Scientist: The target is the symmetrical bis(5'-nucleosyl)-tetraphosphatase from Alcaligenaceae.

Target sequence: MATGSIWMIGDVQGCCTPLQQLLAHPDIAGEPGARFWFAGDLVNRGPESLATLRRIIALGDRAVAILGNHDLHLLAAAAGVRKPSKSDTLNDILNAPDADDLIDWLRHRPLAHYAHEHLMVHAGVLPKWNVAKTLALAGEVEAALRGPNWRKALQKMYGNEPVTWKDGHKGGKRLRVIINALTRMRLCTPAGHMEFATKVTPGAWPAGLVPWFDVPNRATRDVTIVFGHWSTLGLLIRPHLICLDTGCVWGGALTAMRLQDRKLVHIKCSQFQDPLSE

Starting minibinder: MKVRQVSYEELSEEEAEKVKKGLKKGMTKEEIEKHFGKLLEEYKIENPKIVHVEAKNNAVIQFDTKDEILNVQIDKKTGKITEVFLVEKEKKN

Computed backbone of the complex, before any changes:
């Protein structure tokens, strides 16, 4: 049976009006069997986080939505692990009458998805991780978030250390390294030491740091990786690398790419927040 | 689907400056086809639908036909082409 079109969608970040416009676009709405892969960061910063979450839930089994760092932050706020900051736009979800159901749906989402020779993660993959390892490590975090102790898992996720992966890592440190790579990483050393302190403007990163996807001989170099998270990188398309975060919440665009032929659909967005004020 | 990086002649400094200015002001289909006419001729791209996506630091222009997409990536700061890909569509209809 032929699979219908798959549209891979960048960071929505609570921008439901652009999401509705994207889903109504003739090239997408004209394909009644279309399926969707969301690259994470479904919520936060934008003005319509609750509506966005409900709209994506309503897609049902037509959609795969992976977790981004803002989605994990919503889970942490719901767990009482963190207070929302001034820039967070999560209170409409947290105060919704069905908040428990929304949080339950969200914490059951994956951190990585692989099909059709495409691996979707929110941010990145450490250089030594092949596809099978990436999925297995994502599965450890997923099991923790789906299990009865998910609130404790979220207590451990905040922090930058350890910055390297070792198979012998255990407990909260192990989960934190996995989460940081999959949802937060942009720059690392060629040895795979993650860097989180540097302000990441393209062309300006310090000597000794590279984008994670530019580490030579990384294990996933021959698999197409699709990701978001890095709006200042822009829309990056290479034979095996696709970044779809075109900064909708920051006044850029919401971008979808059809997996089967890389056709782009683009919805211009209004600026809700200034990324430099963070 | 088959994606391959293809060769392209770099834009001159004057051509790149015109592309850079056009990205800021918005370009018509005719202006886009003019700027990239050599690429369209070289890869025999006829009567394309044009998709133009702008991000913060770059832009992507796709020339979409029945059989293929020519995907052109541009650095907005310089107006220069940074990548060109040809995506061959599956031929069964």

All structures and binding effects here are computed by a model rather than measured.

What happens in the first mutant, with V51T in the binder?

Colleague: V51 sits on the binder's second strand, against the target's L264. Predicted binding is essentially unchanged, so the starting design remains the running best. Threonine keeps the L264 contact, probably because it is branched like valine and similar in size.

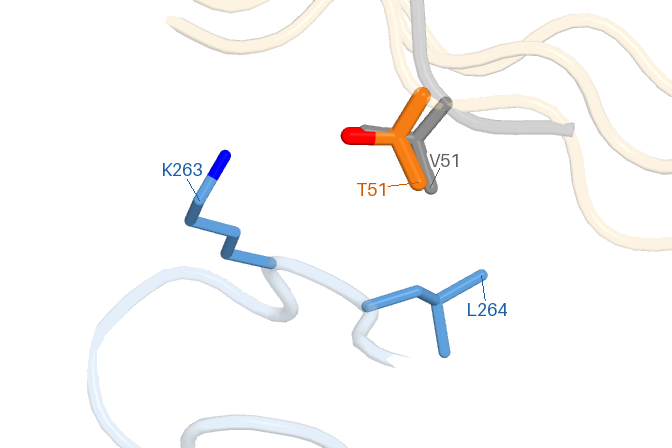
V51T beside the target's K263 and L264, with the old side chain gray, the new one orange and target residues blue. The close-ups each come from a single predicted structure, whose polar contacts are dashed; the text follows the consensus of the predictions, so the two can differ.

Scientist: How about Q73H, on the fourth strand?

Colleague: Q73 rests against the target's I237 and hydrogen bonds to its backbone. The mutant scores about level with the running best, and the swap is not kept. Histidine preserves that bond and also reaches the target's L236, while the binder's V60 loses touch with the target's I237 and L264. The gains and losses may cancel.

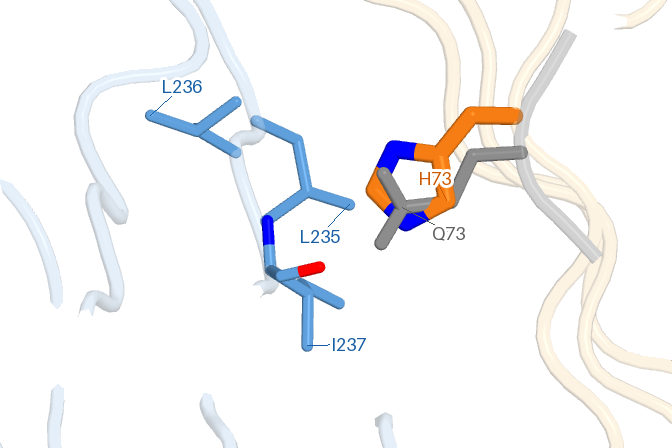
Q73H with the target's L235, L236 and I237.

Scientist: What does reversing a charge with K49E do?

Colleague: K49, on the second strand, lies close to another positive side chain, the target's K263. The predicted effect is positive, and this mutant becomes the running best. Glutamate forms a salt bridge with K263. It also sits near the target's negative D27, but turning repulsion from K263 into attraction appears to outweigh that.

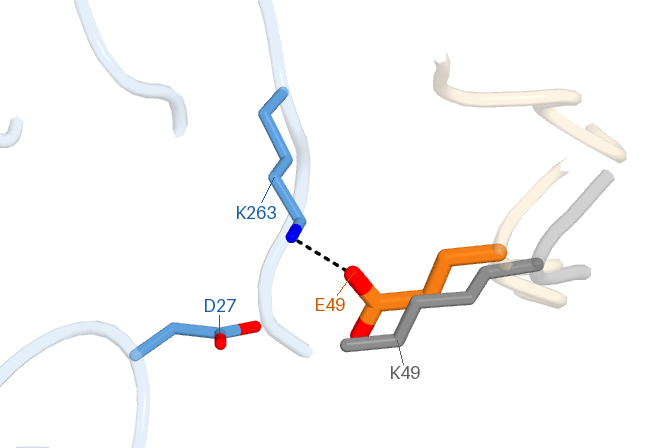
K49E with the target's D27 and K263.

Scientist: With E49 in place, what about I69R?

Colleague: I69 extends from the fourth strand to lie against the target's D261 and K263. This mutant scores far below the running best, so isoleucine stays. Arginine makes a salt bridge and a backbone hydrogen bond with D261, but it brings positive charge near the target's R258, and the binder's E49 loses its bridge to K263. A new ion pair probably cannot make up for adding a cation to such a basic patch.

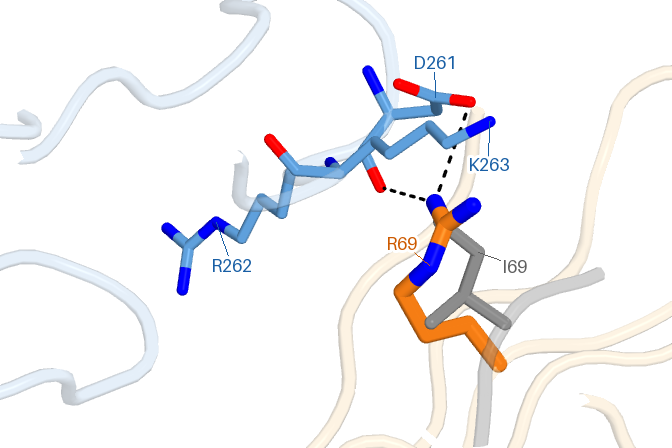
I69R with the target's D261, R262 and K263.

Scientist: And V60L, on the third strand?

Colleague: V60 nestles among the target's hydrophobic L235, I237 and L264. Predicted binding is reduced, and the swap is dropped. Leucine still meets both target leucines but loses I237. Its longer shape may fit this patch less well than compact valine, even though both are nonpolar.

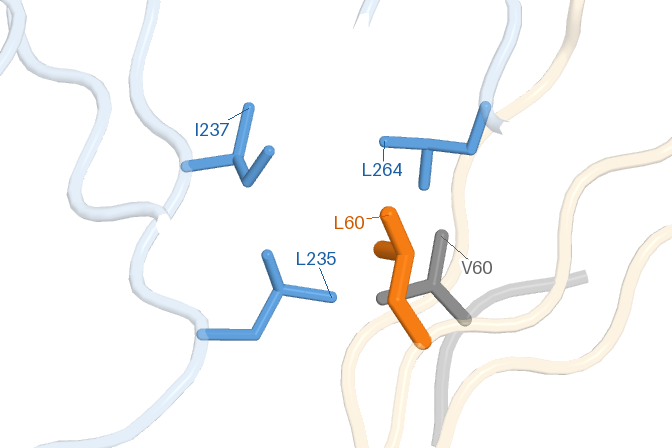
V60L among the target's L235, I237 and L264.

Scientist: What comes of V87D?

Colleague: V87, on the fifth strand, leans on the target's D261 and R262. By the model, the mutant is much less likely to bind, so valine is retained. Aspartate touches R262 without forming a salt bridge, and the D261 contact disappears. A carboxylate is probably unwelcome beside acidic D261, and aspartate also tends to suit strands poorly.

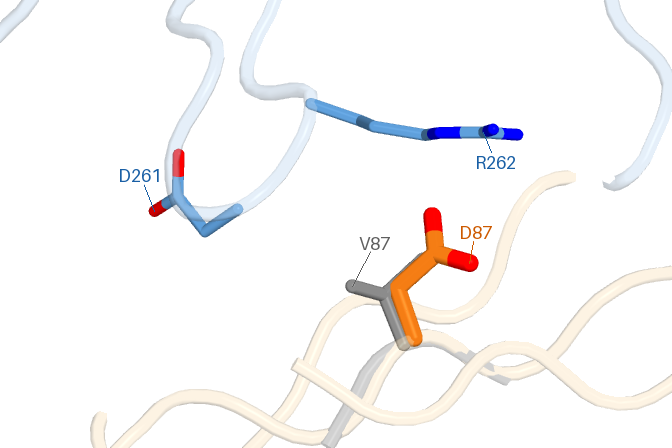
V87D with the target's D261 and R262.

Scientist: Back on the second strand, how does V53Q fare?

Colleague: V53 contacts the target's L235, L264 and H266. Predicted binding is improved, making K49E+V53Q the running best. Glutamine gives up L264 but keeps L235 and H266, and it hydrogen bonds to the target's T255. Nearby, the binder's N57 gains a bond to the target backbone at L233. The likely advantage is a side chain long enough to lie along the hydrophobic surface and still deliver a polar tip to T255.

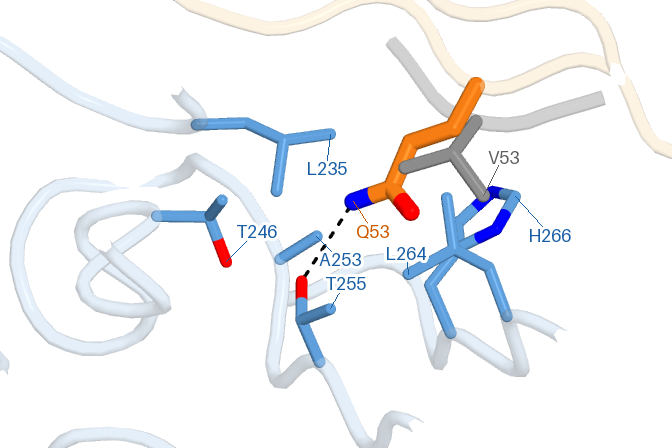
V53Q with the target's L235, T255, L264 and H266 among the surrounding residues.

Scientist: What about S12T on that background?

Colleague: S12 is in a binder loop and has no consistent contact with the target. The predicted effect is negative, and serine stays. Threonine makes no steady contact either. The binder's N57 loses its bond to the target's L233, but the contacts don't explain how the swap would cause that.

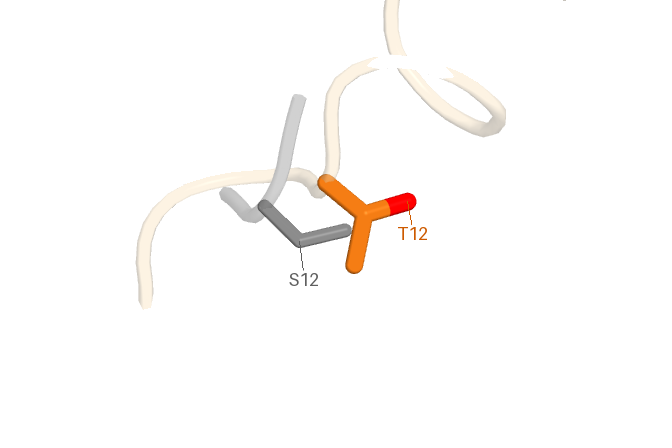
S12T, with no target residue close enough to be drawn.

Scientist: And K56I, in another loop?

Colleague: K56 only grazes the target's S231 and T232. The mutant falls far below the running best in the predictions and is set aside. Isoleucine skims the same residues, while the binder's N57 loses its bond to the target's L233 and the binder's Q5 leaves the target's P239. A branched, nonpolar residue might distort this loop or sit badly by polar neighbors, though its own contacts offer little explanation.

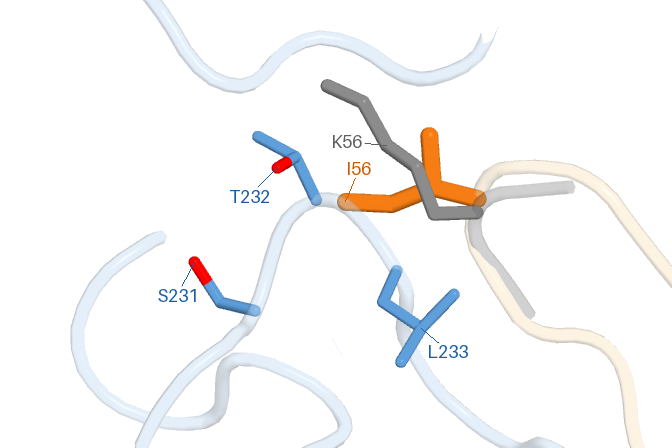
K56I near the target's S231, T232 and L233.

Scientist: What does Q73H do now that E49 and Q53 are present?

Colleague: Here Q73 still hydrogen bonds to the backbone of the target's I237. Predicted binding is sharply reduced, so glutamine remains. Histidine again keeps the bond and touches the target's L236 and I237, but the binder's M1, Q5 and A55 lose their contacts with the target's Q260, P239 and L235, respectively. Since the same swap is neutral in the starting design, its cost probably depends on how the rest of the binder is seated.

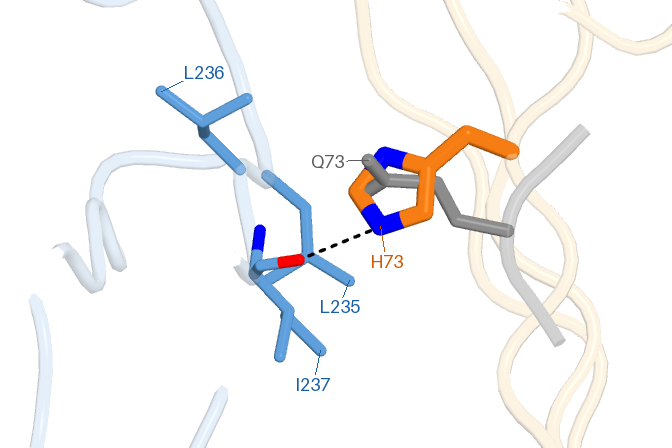
Q73H in the K49E+V53Q background, with the target's L235, L236 and I237.

Scientist: What if D64N removes a charge from the third strand?

Colleague: D64 forms a salt bridge with the target's K263, while also lying near the target's acidic D261. The model makes this mutant less likely to bind, and it is not carried forward. Asparagine only brushes K263. The attraction to that lysine seems to be worth more than any relief from repulsion by D261.

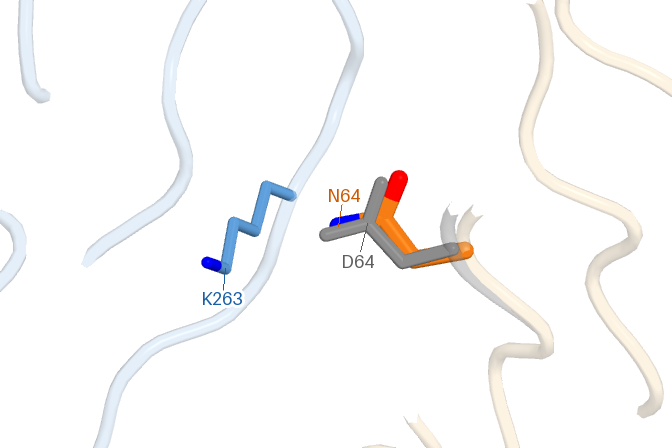
D64N beside the target's K263.

Scientist: How does F85T turn out?

Colleague: F85, on the fifth strand, lies against the target's I237 and R262. Predicted binding is about the same, and the running best keeps phenylalanine. Threonine touches the target's R238 and P239 instead, and the binder's N71 settles against I237. That rearrangement may compensate, suggesting the aromatic ring is dispensable.

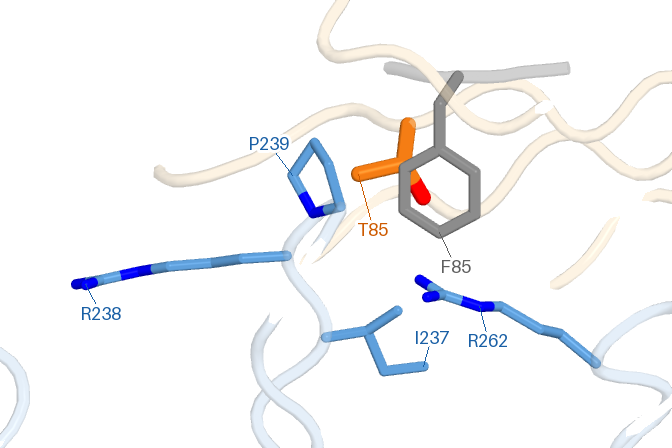
F85T with the target's I237, R238, P239 and R262.

Scientist: What about K29D, in the binder's second helix?

Colleague: K29 has no lasting contact with the target. The mutant scores below the running best, so lysine stays. Aspartate is also out of contact, and the small shifts elsewhere give no clear reason. Aspartate's weak preference for helices could play a part.

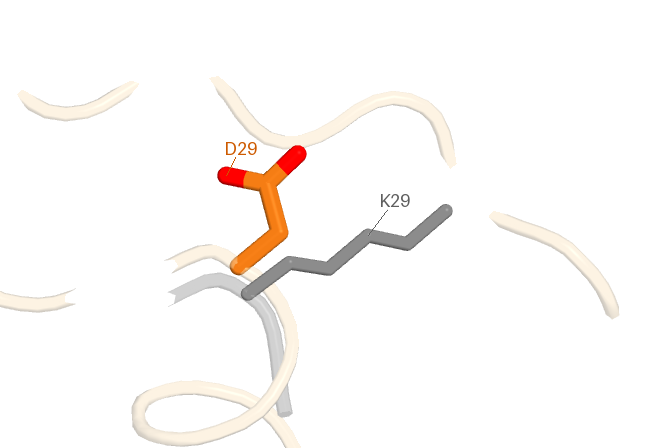
K29D, with no target residue near enough to show.

Scientist: And A55Y?

Colleague: A55 sits in a binder loop, touching the target's L235. The predicted effect is strongly negative, and alanine is kept. Tyrosine reaches the target's T246 and H266 as well as L235, but the binder's Q53 loses both its L235 contact and its hydrogen bond to the target's T255. The ring probably crowds out that glutamine.

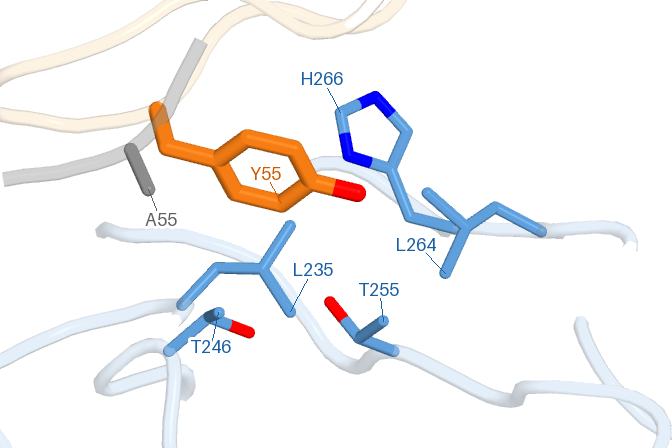
A55Y with the target's L235, T246, T255, L264 and H266.

Scientist: What happens with M1R, at the binder's N terminus?

Colleague: M1 rests against the target's Q260. By the model, the mutant is far less likely to bind, so methionine stays. Arginine finds no stable partner on the target. Losing methionine's nonpolar contact may contribute, although that hardly explains so large a drop.

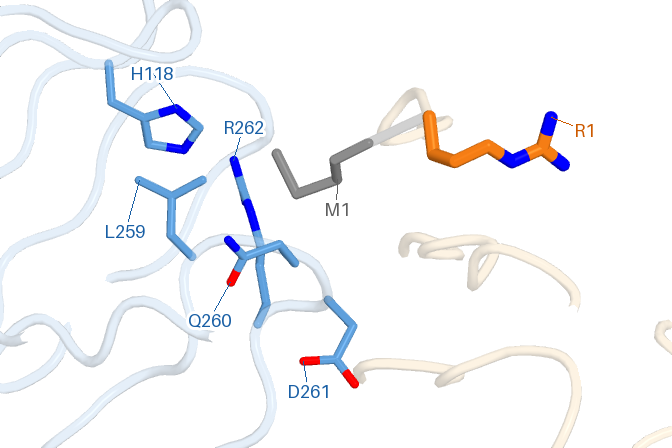
M1R near the target's H118, L259, Q260, D261 and R262.

Scientist: And N71M, on the fourth strand?

Colleague: N71 makes only glancing contact with the target's I237. This mutant scores far below the running best and is not kept. The model cannot place it on the target with confidence, so there are no reliable new contacts to interpret. Methionine may be too long for the space, but that is a guess.

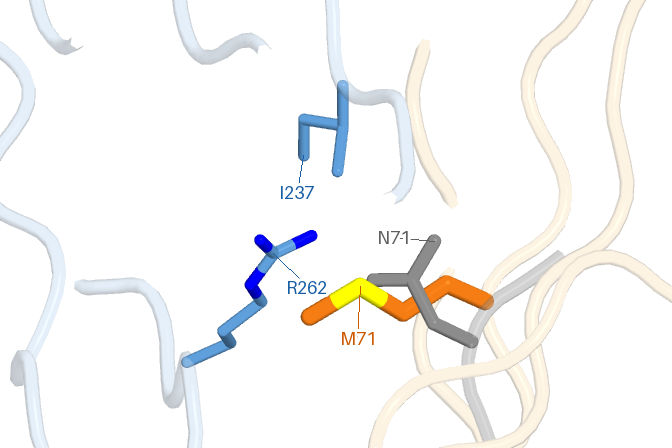
N71M with the target's I237 and R262.

Scientist: Which design comes out best overall?

Colleague: It is K49E+V53Q, which scores above the starting design and has a confidently predicted interface.

Final sequence: MKVRQVSYEELSEEEAEKVKKGLKKGMTKEEIEKHFGKLLEEYKIENPEIVHQEAKNNAVIQFDTKDEILNVQIDKKTGKITEVFLVEKEKKN

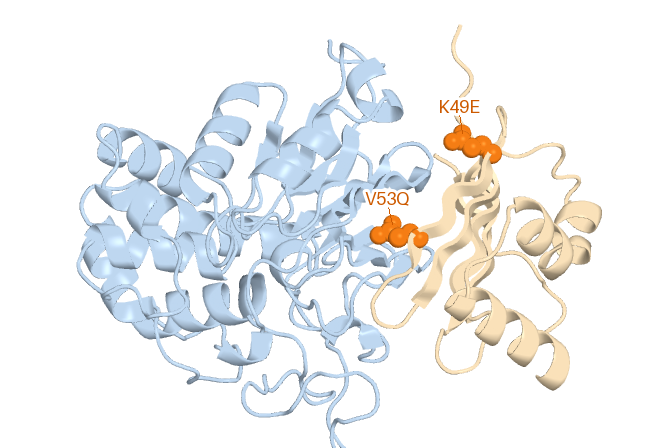
The whole final complex, with the target pale blue, the binder pale orange and the side chains of K49E and V53Q as orange spheres.

Scientist: So what does this target want from a binder?

Colleague: The predictions favor a sheet that covers the target's L235, I237 and L264 with compact side chains: valine at binder position 60, and valine or threonine at 51. Around that patch, the binder's N57, N58, Q62 and Q73 hydrogen bond to the target backbone, though of these only position 73 is varied here. Glutamine at binder position 53 reaches the target's T255, and a small residue at 55 appears to leave it room.

Near the target's K263, the model prefers acidic side chains at binder positions 49 and 64. Beside the target's D261 it prefers nonpolar I69 and V87, while binder position 85 accepts either phenylalanine or threonine.

The predictions argue against arginine at binder positions 1 and 69, aspartate at 87, added bulk at 55, 60 or 71, and histidine at 73 once E49 and Q53 are present. They also favor keeping the binder's S12, K29 and K56, even though these have little or no contact with the target.